User: A tryptophan ends the chain of my target, a minor capsid protein or possibly one domain of it, and my 64-residue minibinder leans against that ring.

Target: MRMRVVDVDVERCKDKVSNAVEAALGIVAENVLADCKTYVPYDSGALQGSSTTRQTGNAAYVEWGAGDAAAYARVQYYSTHNHNTLQNALHAPNACDHWYDRCAGVRGNAWQQMFAKVLGEKVGGAW

Starting binder: MALSPEERRRRALRKMRRIIERNARQLPKSGRDAEDPFSFRIPINGALINKLADAAKEGGIEIQ

Predicted structure:
């Protein structure tokens, strides 16, 4: 029986790690957007409809205000509003300003655990 | 004294787990785009990629 020594190609290894990170970030970003849905104020649904995820390299983005909604999204995020409305009760029961920060206070640990689990599985198999 | 290949692999996997968990703590606090404060960015630190690749090399781990 011979000892198995694997000569790891560092550049190929970096490519594999980069792919794993990209995939894990994409999954987390989609879950961040989904978790935030009940926190985003709802009137016509335009603010929710302006939401998107995108990815550039090893960064993922969650955005509100794409297209014509940018000014509206900014006002809703940074200003205090009355969210006790019928539309919010139906579509966004946790509606608030600073909805990303609020949602992250509730779900942030779950996002961390999801990233660690997904990335760990891709680079190391079962822990 | 040289570590066995299995011991090197186990140490490398523990190191990789620690690196991942430390980096994951930054996710909910990952920075807003300072030039567009309404766009929320979940960036990854480029050093994470290098640290994981180096640890895999130390342990002889071939990433799938």
């Amino acid at each position: 029986m011979r000892m198995r020594v694997v000569d790891v190609d560092v550049e190929r290894c970096k490519d594999k790690v980069s792919n794993a990170v990209e995939a894990a970030l994409g999954i987390v970003a989609e879950n961040v957007l989904a978790d935030c849905k009940t926190y985003v104020p709802y009137d016509s649904g335009a603010l929710q409809g302006s939401s998107t995820t995108r990815q550039t390299g090893n960064a993922a983005y969650v955005e509100w205000g794409a297209g014509d909604a940018a000014a509206y999204a900014r006002v809703q995020y940074y200003s205090t509003h009355n969210h006790n409305t019928l539309q919010n009760a139906l579509h966004a029961p946790n509606a608030c300003d600073h909805w990303y920060d609020r949602c992250a206070g509730v779900r942030g640990n779950a996002w961390q655990q999801m990233f660690a689990k997904v990335l760990g599985e891709k680079v190391g198999g079962a822990w | 004294m040289a570590l066995s290949p299995e011991e090197r692999r186990r140490r490398a996997l523990r190191k990789m787990r620690r690196i991942i968990e430390r980096n994951a703590r930054q996710l909910p606090k990952s920075g807003r785009d300072a030039e567009d404060p309404f766009s929320f960015r979940i960036p990854i630190n480029g050093a994470l990629i290098n640290k994981l690749a180096d640890a895999a090399k130390e342990g002889g781990i071939e990433i799938q």

How does the rest fit?

Advisor: Every structure and binding outcome here comes from prediction, with nothing measured. The binder's first helix lies along target residues Gln112 to Trp127, its strand pairs with target Ala60 and Val62, and its second helix meets target Cys13 to Ser18. The best design so far is the baseline. Changes always name binder residues, and the partners they touch are the target's.

User: What does p.Gly60Ser + p.Ile63Phe do? Gly60 grazes target Val8, and Ile63 packs on Cys13, Lys16 and Val123.

Advisor: The predicted effect is negative. Ser60 remains peripheral, while Phe63 adds target Val17. The ring may fit awkwardly, or the loop may miss glycine's flexibility.

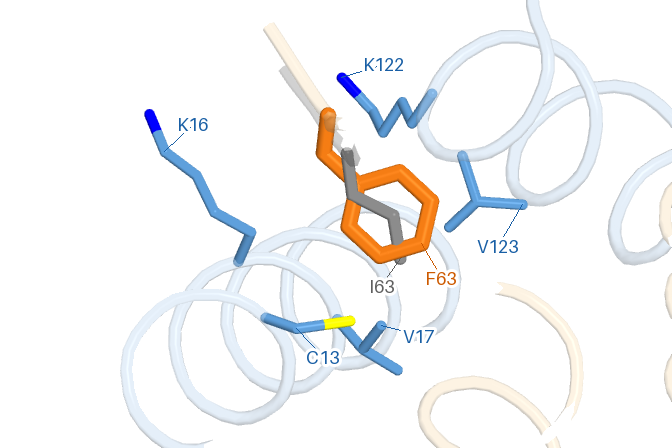
Binder p.Ile63Phe near target Cys13, Lys16, Val17 and Val123, with the old side chain gray, the new one orange and target residues blue. Only one of the repeated predictions is pictured each time, with dashes for its possible hydrogen bonds; the description keeps to bonds found in a majority of the models.

User: And p.Ala24Thr + p.Leu48Arg? Ala24 rests on target Gln112, while Leu48 brushes Val21, Phe115 and Leu119.

Advisor: Computed binding goes down, and no reliable pose emerges. Arginine plausibly brings charge into a greasy patch, though branched threonine could also strain the helix.

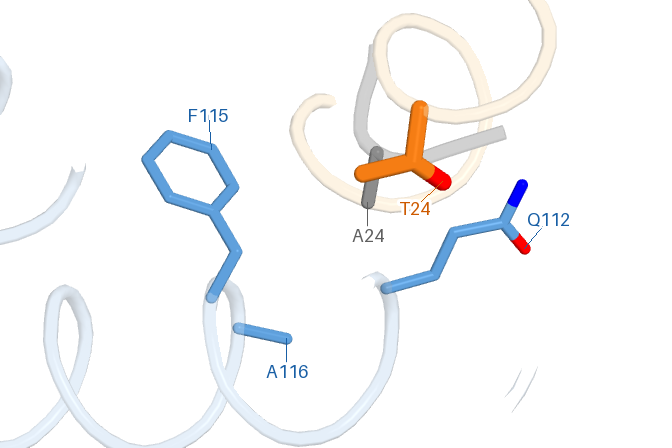
Binder p.Ala24Thr beside target Gln112, Phe115 and Ala116.

User: In p.Arg17Asn + p.Gly60Tyr, the arginine lies against target Trp127 and the glycine skims Val8. What happens?

Advisor: Computed binding holds about level, so the baseline stays. Tyr60 reaches target Val5, but Asn17 has no steady partner and binder Ile20 loses Trp127. Gains and losses may cancel.

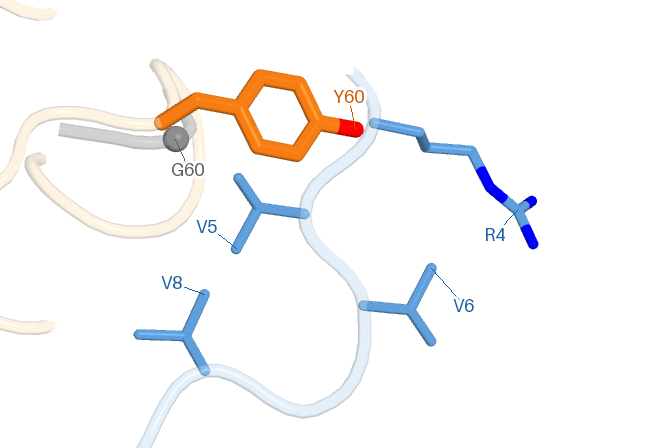
Binder p.Gly60Tyr near target Val5 and Val8.

User: Consider p.Ile20Leu + p.Phe40Met. Ile20 sits on target Ala116, Leu119 and Trp127. Phe40 pairs its backbone with Val62 and packs on Trp64, Tyr77 and Tyr100.

Advisor: The modelled interface deteriorates sharply, leaving the binder's placement uncertain. Both newcomers are hydrophobic, so shape probably matters: methionine offers the aromatic cluster no flat ring, and leucine branches differently from isoleucine.

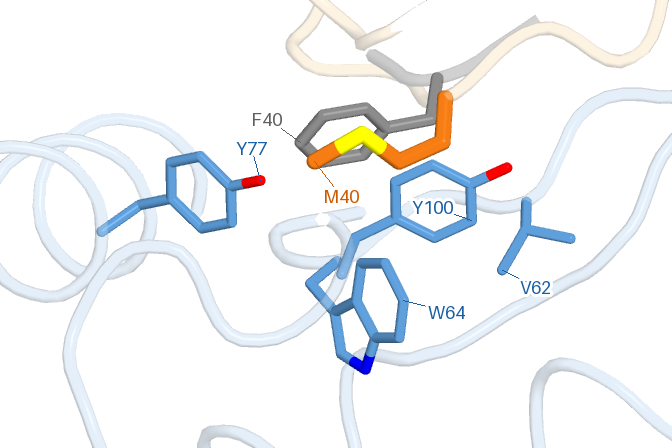
Binder p.Phe40Met among target Val62, Trp64, Tyr77 and Tyr100.

User: What about p.Arg17Glu + p.Ile20Ser? Both original residues touch target Trp127, with Ile20 also covering Ala116 and Leu119.

Advisor: This mutant has a negative predicted effect. Both replacements still reach Trp127, but Ser20 gives up Ala116 and Leu119. Lost hydrophobic cover is a likely cause, although the charge reversal may contribute.

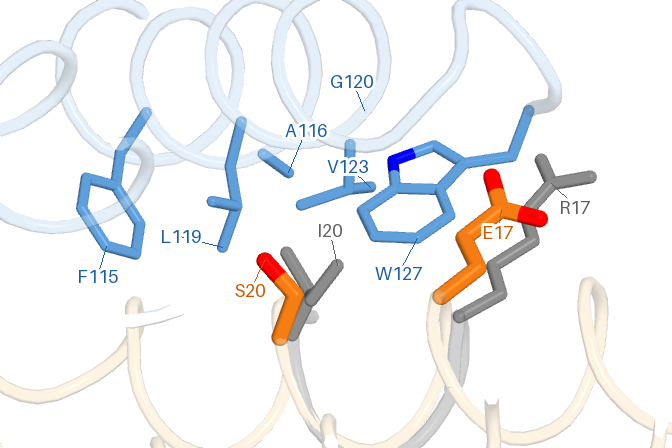
Binder p.Ile20Ser and p.Arg17Glu near target Ala116, Leu119 and Trp127.

User: Take p.Ile20Met + p.Pro43Asn. Ile20 occupies that same patch, and Pro43 lightly touches target Asn58 and Ala59.

Advisor: Down goes computed binding, with no trustworthy pose. Leucine, serine and methionine at position 20 all appear in weaker predictions, suggesting that isoleucine's shape suits the patch, but each comes with another change.

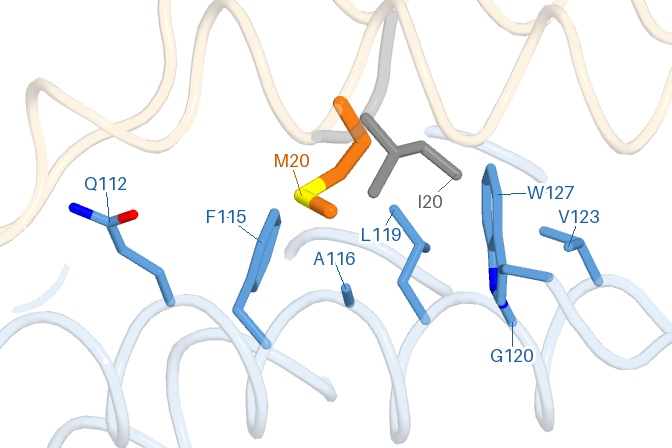
Binder p.Ile20Met facing target Ala116, Leu119 and Trp127.

User: How does p.Ile44Leu + p.Ile63Leu fare? Ile44 packs on target Val21, Leu25, Phe115 and Asn58, bonding to the Asn58 backbone. Ile63 meets Cys13, Lys16 and Val123.

Advisor: The predicted effect is neutral, and neither change is kept. Leu44 retains only Val21 and Leu25, whereas Leu63 adds Trp127 and a backbone hydrogen bond to Lys16. One may offset the other.

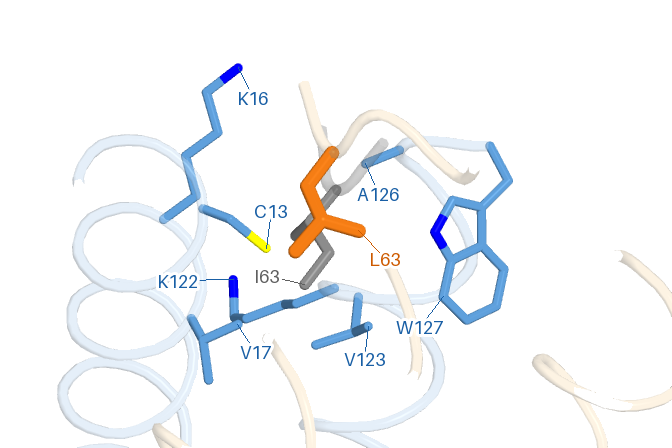
Binder p.Ile63Leu with target Cys13, Lys16, Val123 and Trp127.

User: In p.Arg32Tyr + p.Ala53Met, Arg32 has no lasting partner, while Ala53 nestles against target Cys13 and Lys14. What is the result?

Advisor: The modelled interface deteriorates, and the pose is too uncertain to read. Methionine may be too long where the helices approach closely, though Tyr32 cannot be excluded.

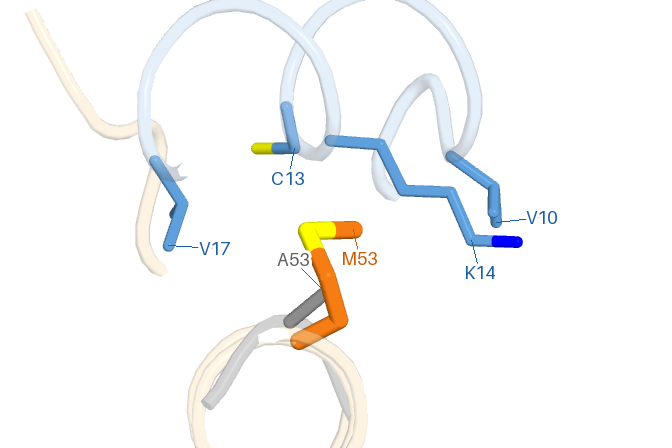
Binder p.Ala53Met opposite target Cys13 and Lys14.

User: What of p.Phe40His + p.Ile49Val? Phe40 sits among target Trp64, Tyr77 and Tyr100, and Ile49 touches Lys14, Val17 and Ser18.

Advisor: Computed binding hardly moves, so the baseline stands. Both replacements keep those partners, and His40 adds a hydrogen bond to Tyr77. A smaller ring and a shorter branched side chain seem tolerable.

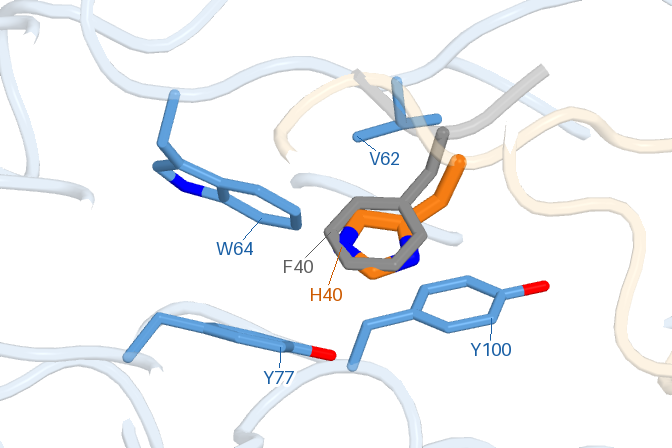
Binder p.Phe40His beside target Trp64, Tyr77 and Tyr100.

User: And p.Ser30Trp + p.Phe38Ser? Ser30 makes no steady contact, while Phe38 packs on target Trp64, Ala73, Arg74 and Tyr77.

Advisor: The modelled interface is essentially unchanged, and the mutant is set aside. Trp30 just brushes target Tyr100. Ser38 gives up the packing but pairs its backbone with Trp64, which may compensate.

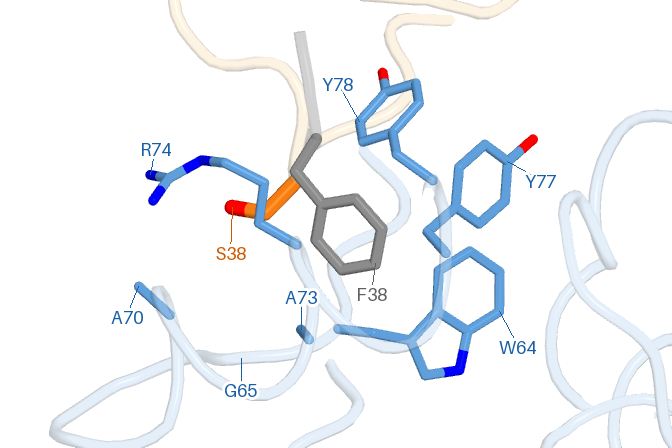
Binder p.Phe38Ser near target Trp64, Ala73, Arg74 and Tyr77.

User: For p.Asn50Lys + p.Ala56Leu, Asn50 skims target Lys14, and Ala56 grazes Val8 and Cys13. How does it go?

Advisor: The predicted effect is negative, without a dependable pose. The new lysine could repel target Lys14, or leucine could crowd the helix contact.

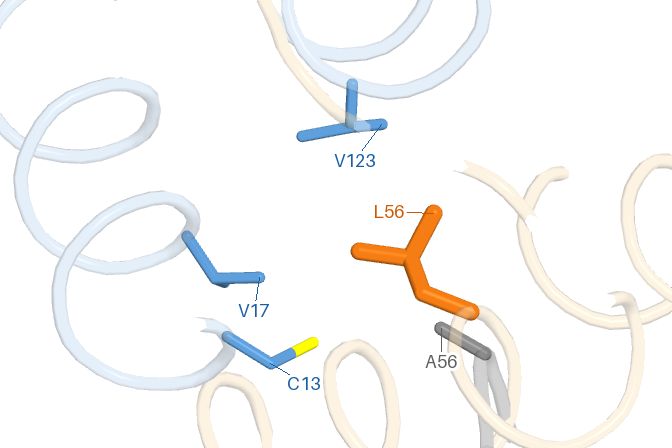
Binder p.Ala56Leu near target Cys13, Val17 and Val123.

User: What about p.Leu48Tyr + p.Ala56Trp? Leu48 lightly meets target Val21, Phe115 and Leu119, and Ala56 skirts Val8 and Cys13.

Advisor: Computed binding goes down steeply, and the binder has no convincing placement. Every enlargement at these positions accompanies a weaker prediction, so light contact may not mean spare room.

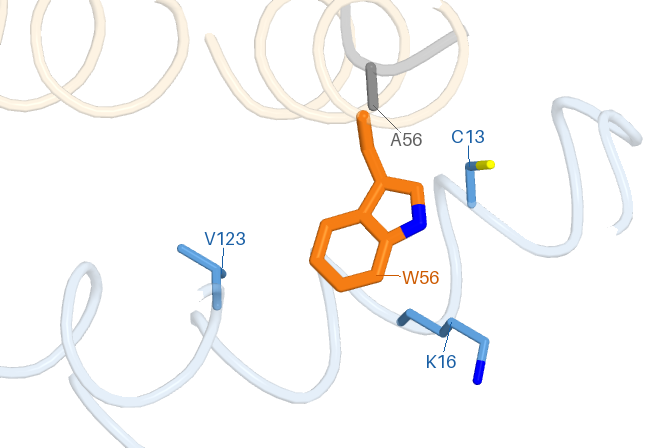
Binder p.Ala56Trp near target Cys13, Lys16 and Val123.

User: In p.Met16Asn + p.Arg41Tyr, Met16 packs on target Val123 and Arg41 on Tyr61. What follows?

Advisor: Here the modelled interface deteriorates, with the pose left in doubt. Short, polar asparagine probably covers valine poorly, and tyrosine cannot offer Tyr61 a positive charge over its ring. Either might be responsible.

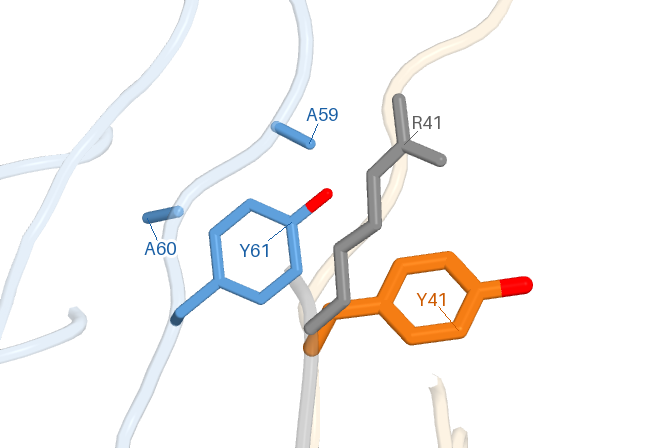
Binder p.Arg41Tyr beside target Ala59, Ala60 and Tyr61.

User: What does p.Pro28Phe + p.Phe40His do? Pro28 touches target Gly108 and Gln112, while Phe40 packs on Trp64, Tyr77 and Tyr100.

Advisor: The predicted effect is strongly positive, and this becomes the baseline. Phe28 reaches target Val28, Val32 and Trp111 while retaining Gln112, apparently filling a hydrophobic pocket that proline misses. His40 keeps its aromatic neighbors and backbone pairing with Val62. Its earlier appearance in a neutral mutant points toward Phe28, without isolating it.

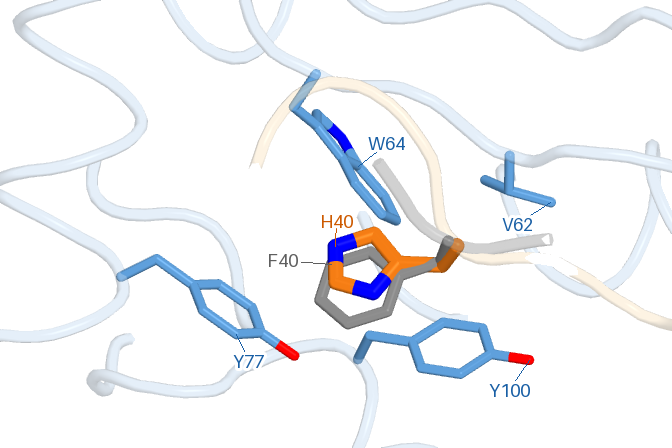
Binder p.Phe40His with target Val62, Trp64, Tyr77 and Tyr100.

User: From that baseline, what about p.Leu13Phe + p.Ala24Leu? Leu13 lies on target Gly124 and Trp127, and Ala24 on Gln112.

Advisor: The modelled interface deteriorates badly. Phe13 adds target Val123 and Gly125, and Leu24 adds Phe115, but binder Phe28 loses Val32. The extra bulk may shift the helix and unseat that ring, though the contacts alone hardly explain so large a drop.

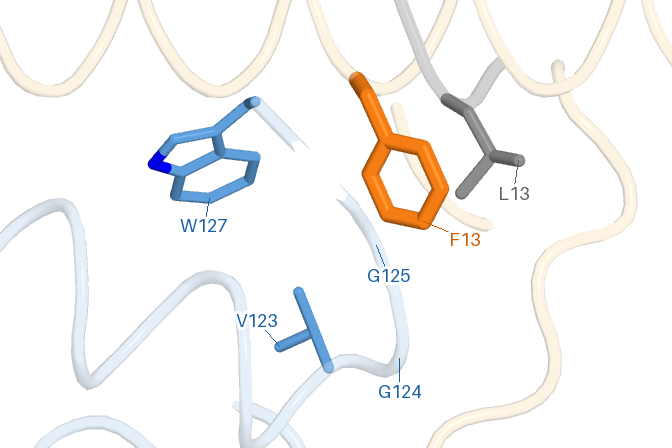
Binder p.Leu13Phe against target Val123, Gly124, Gly125 and Trp127.

User: And p.Ile44Val + p.Ile49Val? Ile44 packs on target Val21, Leu25 and Phe115 and bonds to Asn58. Ile49 meets Lys14, Val17 and Ser18.

Advisor: Computed binding goes up, and both changes enter the baseline. The valines keep those partners, Val44 also packs on Asn58, and binder Leu48 settles onto target Val21. Trimming each side chain while preserving its branch may allow closer seating.

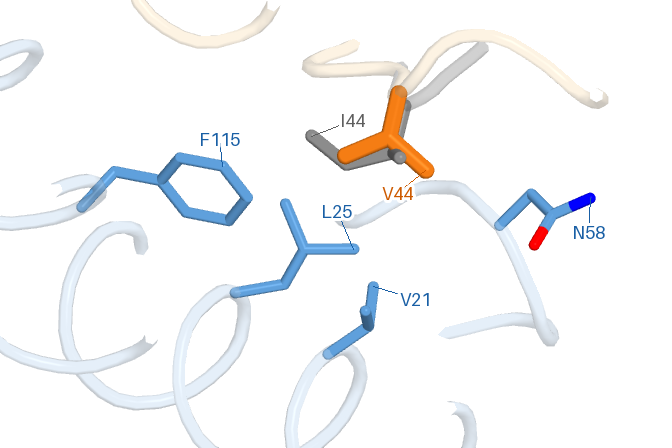
Binder p.Ile44Val among target Val21, Leu25, Asn58 and Phe115.

User: How about p.Asn23Gln + p.Phe38Met? In this baseline, Asn23 grazes target Phe115 and Phe38 packs on Trp64.

Advisor: The modelled interface improves, making this the baseline. Longer Gln23 packs on Phe115. Met38 pairs its backbone with Trp64 and packs against it, Ala73, Arg74, Tyr77 and Trp99, perhaps because a flexible chain follows that surface better than a ring. Binder Arg25 and Leu27 also gain backbone hydrogen bonds to target Gln112. The credit cannot be divided between the changes.

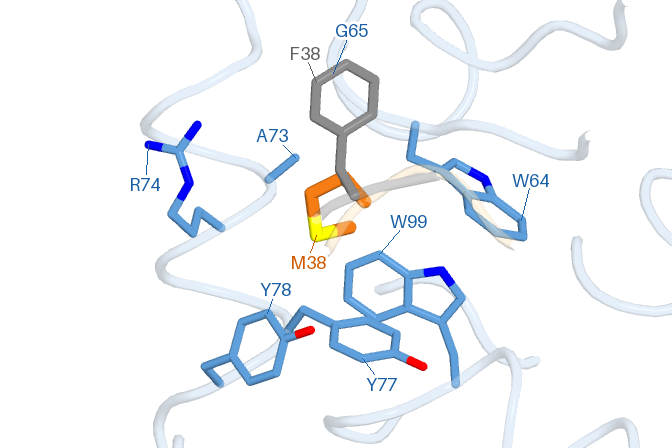
Binder p.Phe38Met with target Trp64, Ala73, Arg74, Tyr77 and Trp99.

User: Which design is best overall?

Advisor: That last mutant, carrying p.Asn23Gln + p.Pro28Phe + p.Phe38Met + p.Phe40His + p.Ile44Val + p.Ile49Val. Its predicted binding is far better than the start's, and its interface is modelled with confidence.

Final binder: MALSPEERRRRALRKMRRIIERQARQLFKSGRDAEDPMSHRIPVNGALVNKLADAAKEGGIEIQ

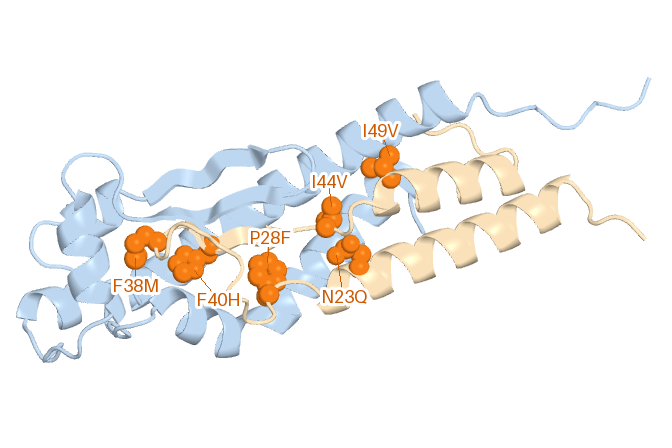
The final complex, with the target pale blue, the binder pale orange and side chains that differ from the start as orange spheres.

User: So what does this target want from a binder?

Advisor: The predictions favor a strand paired with the target backbone from Asn58 to Trp64, flanked by well-fitted hydrophobic side chains. On the binder, that means phenylalanine at 28 for target Val28, Val32 and Trp111, flexible methionine at 38, and a ring at 40 for target Trp64, Tyr77 and Tyr100. Along the first helix, they favor Leu13, Met16 and Ile20 covering the target from Ala116 to Trp127, with Gln23 reaching Phe115. Compact valines suit binder positions 44 and 49, against target Val21 and Val17 respectively.

Since the changes come in pairs, the cautions are inferences: avoid enlarging binder Ala24, Ala53 or Ala56, putting charge or bulk at 48, or placing short polar residues at 16 and 20. In these predictions, a snug fit counts for more than simply touching more of the target.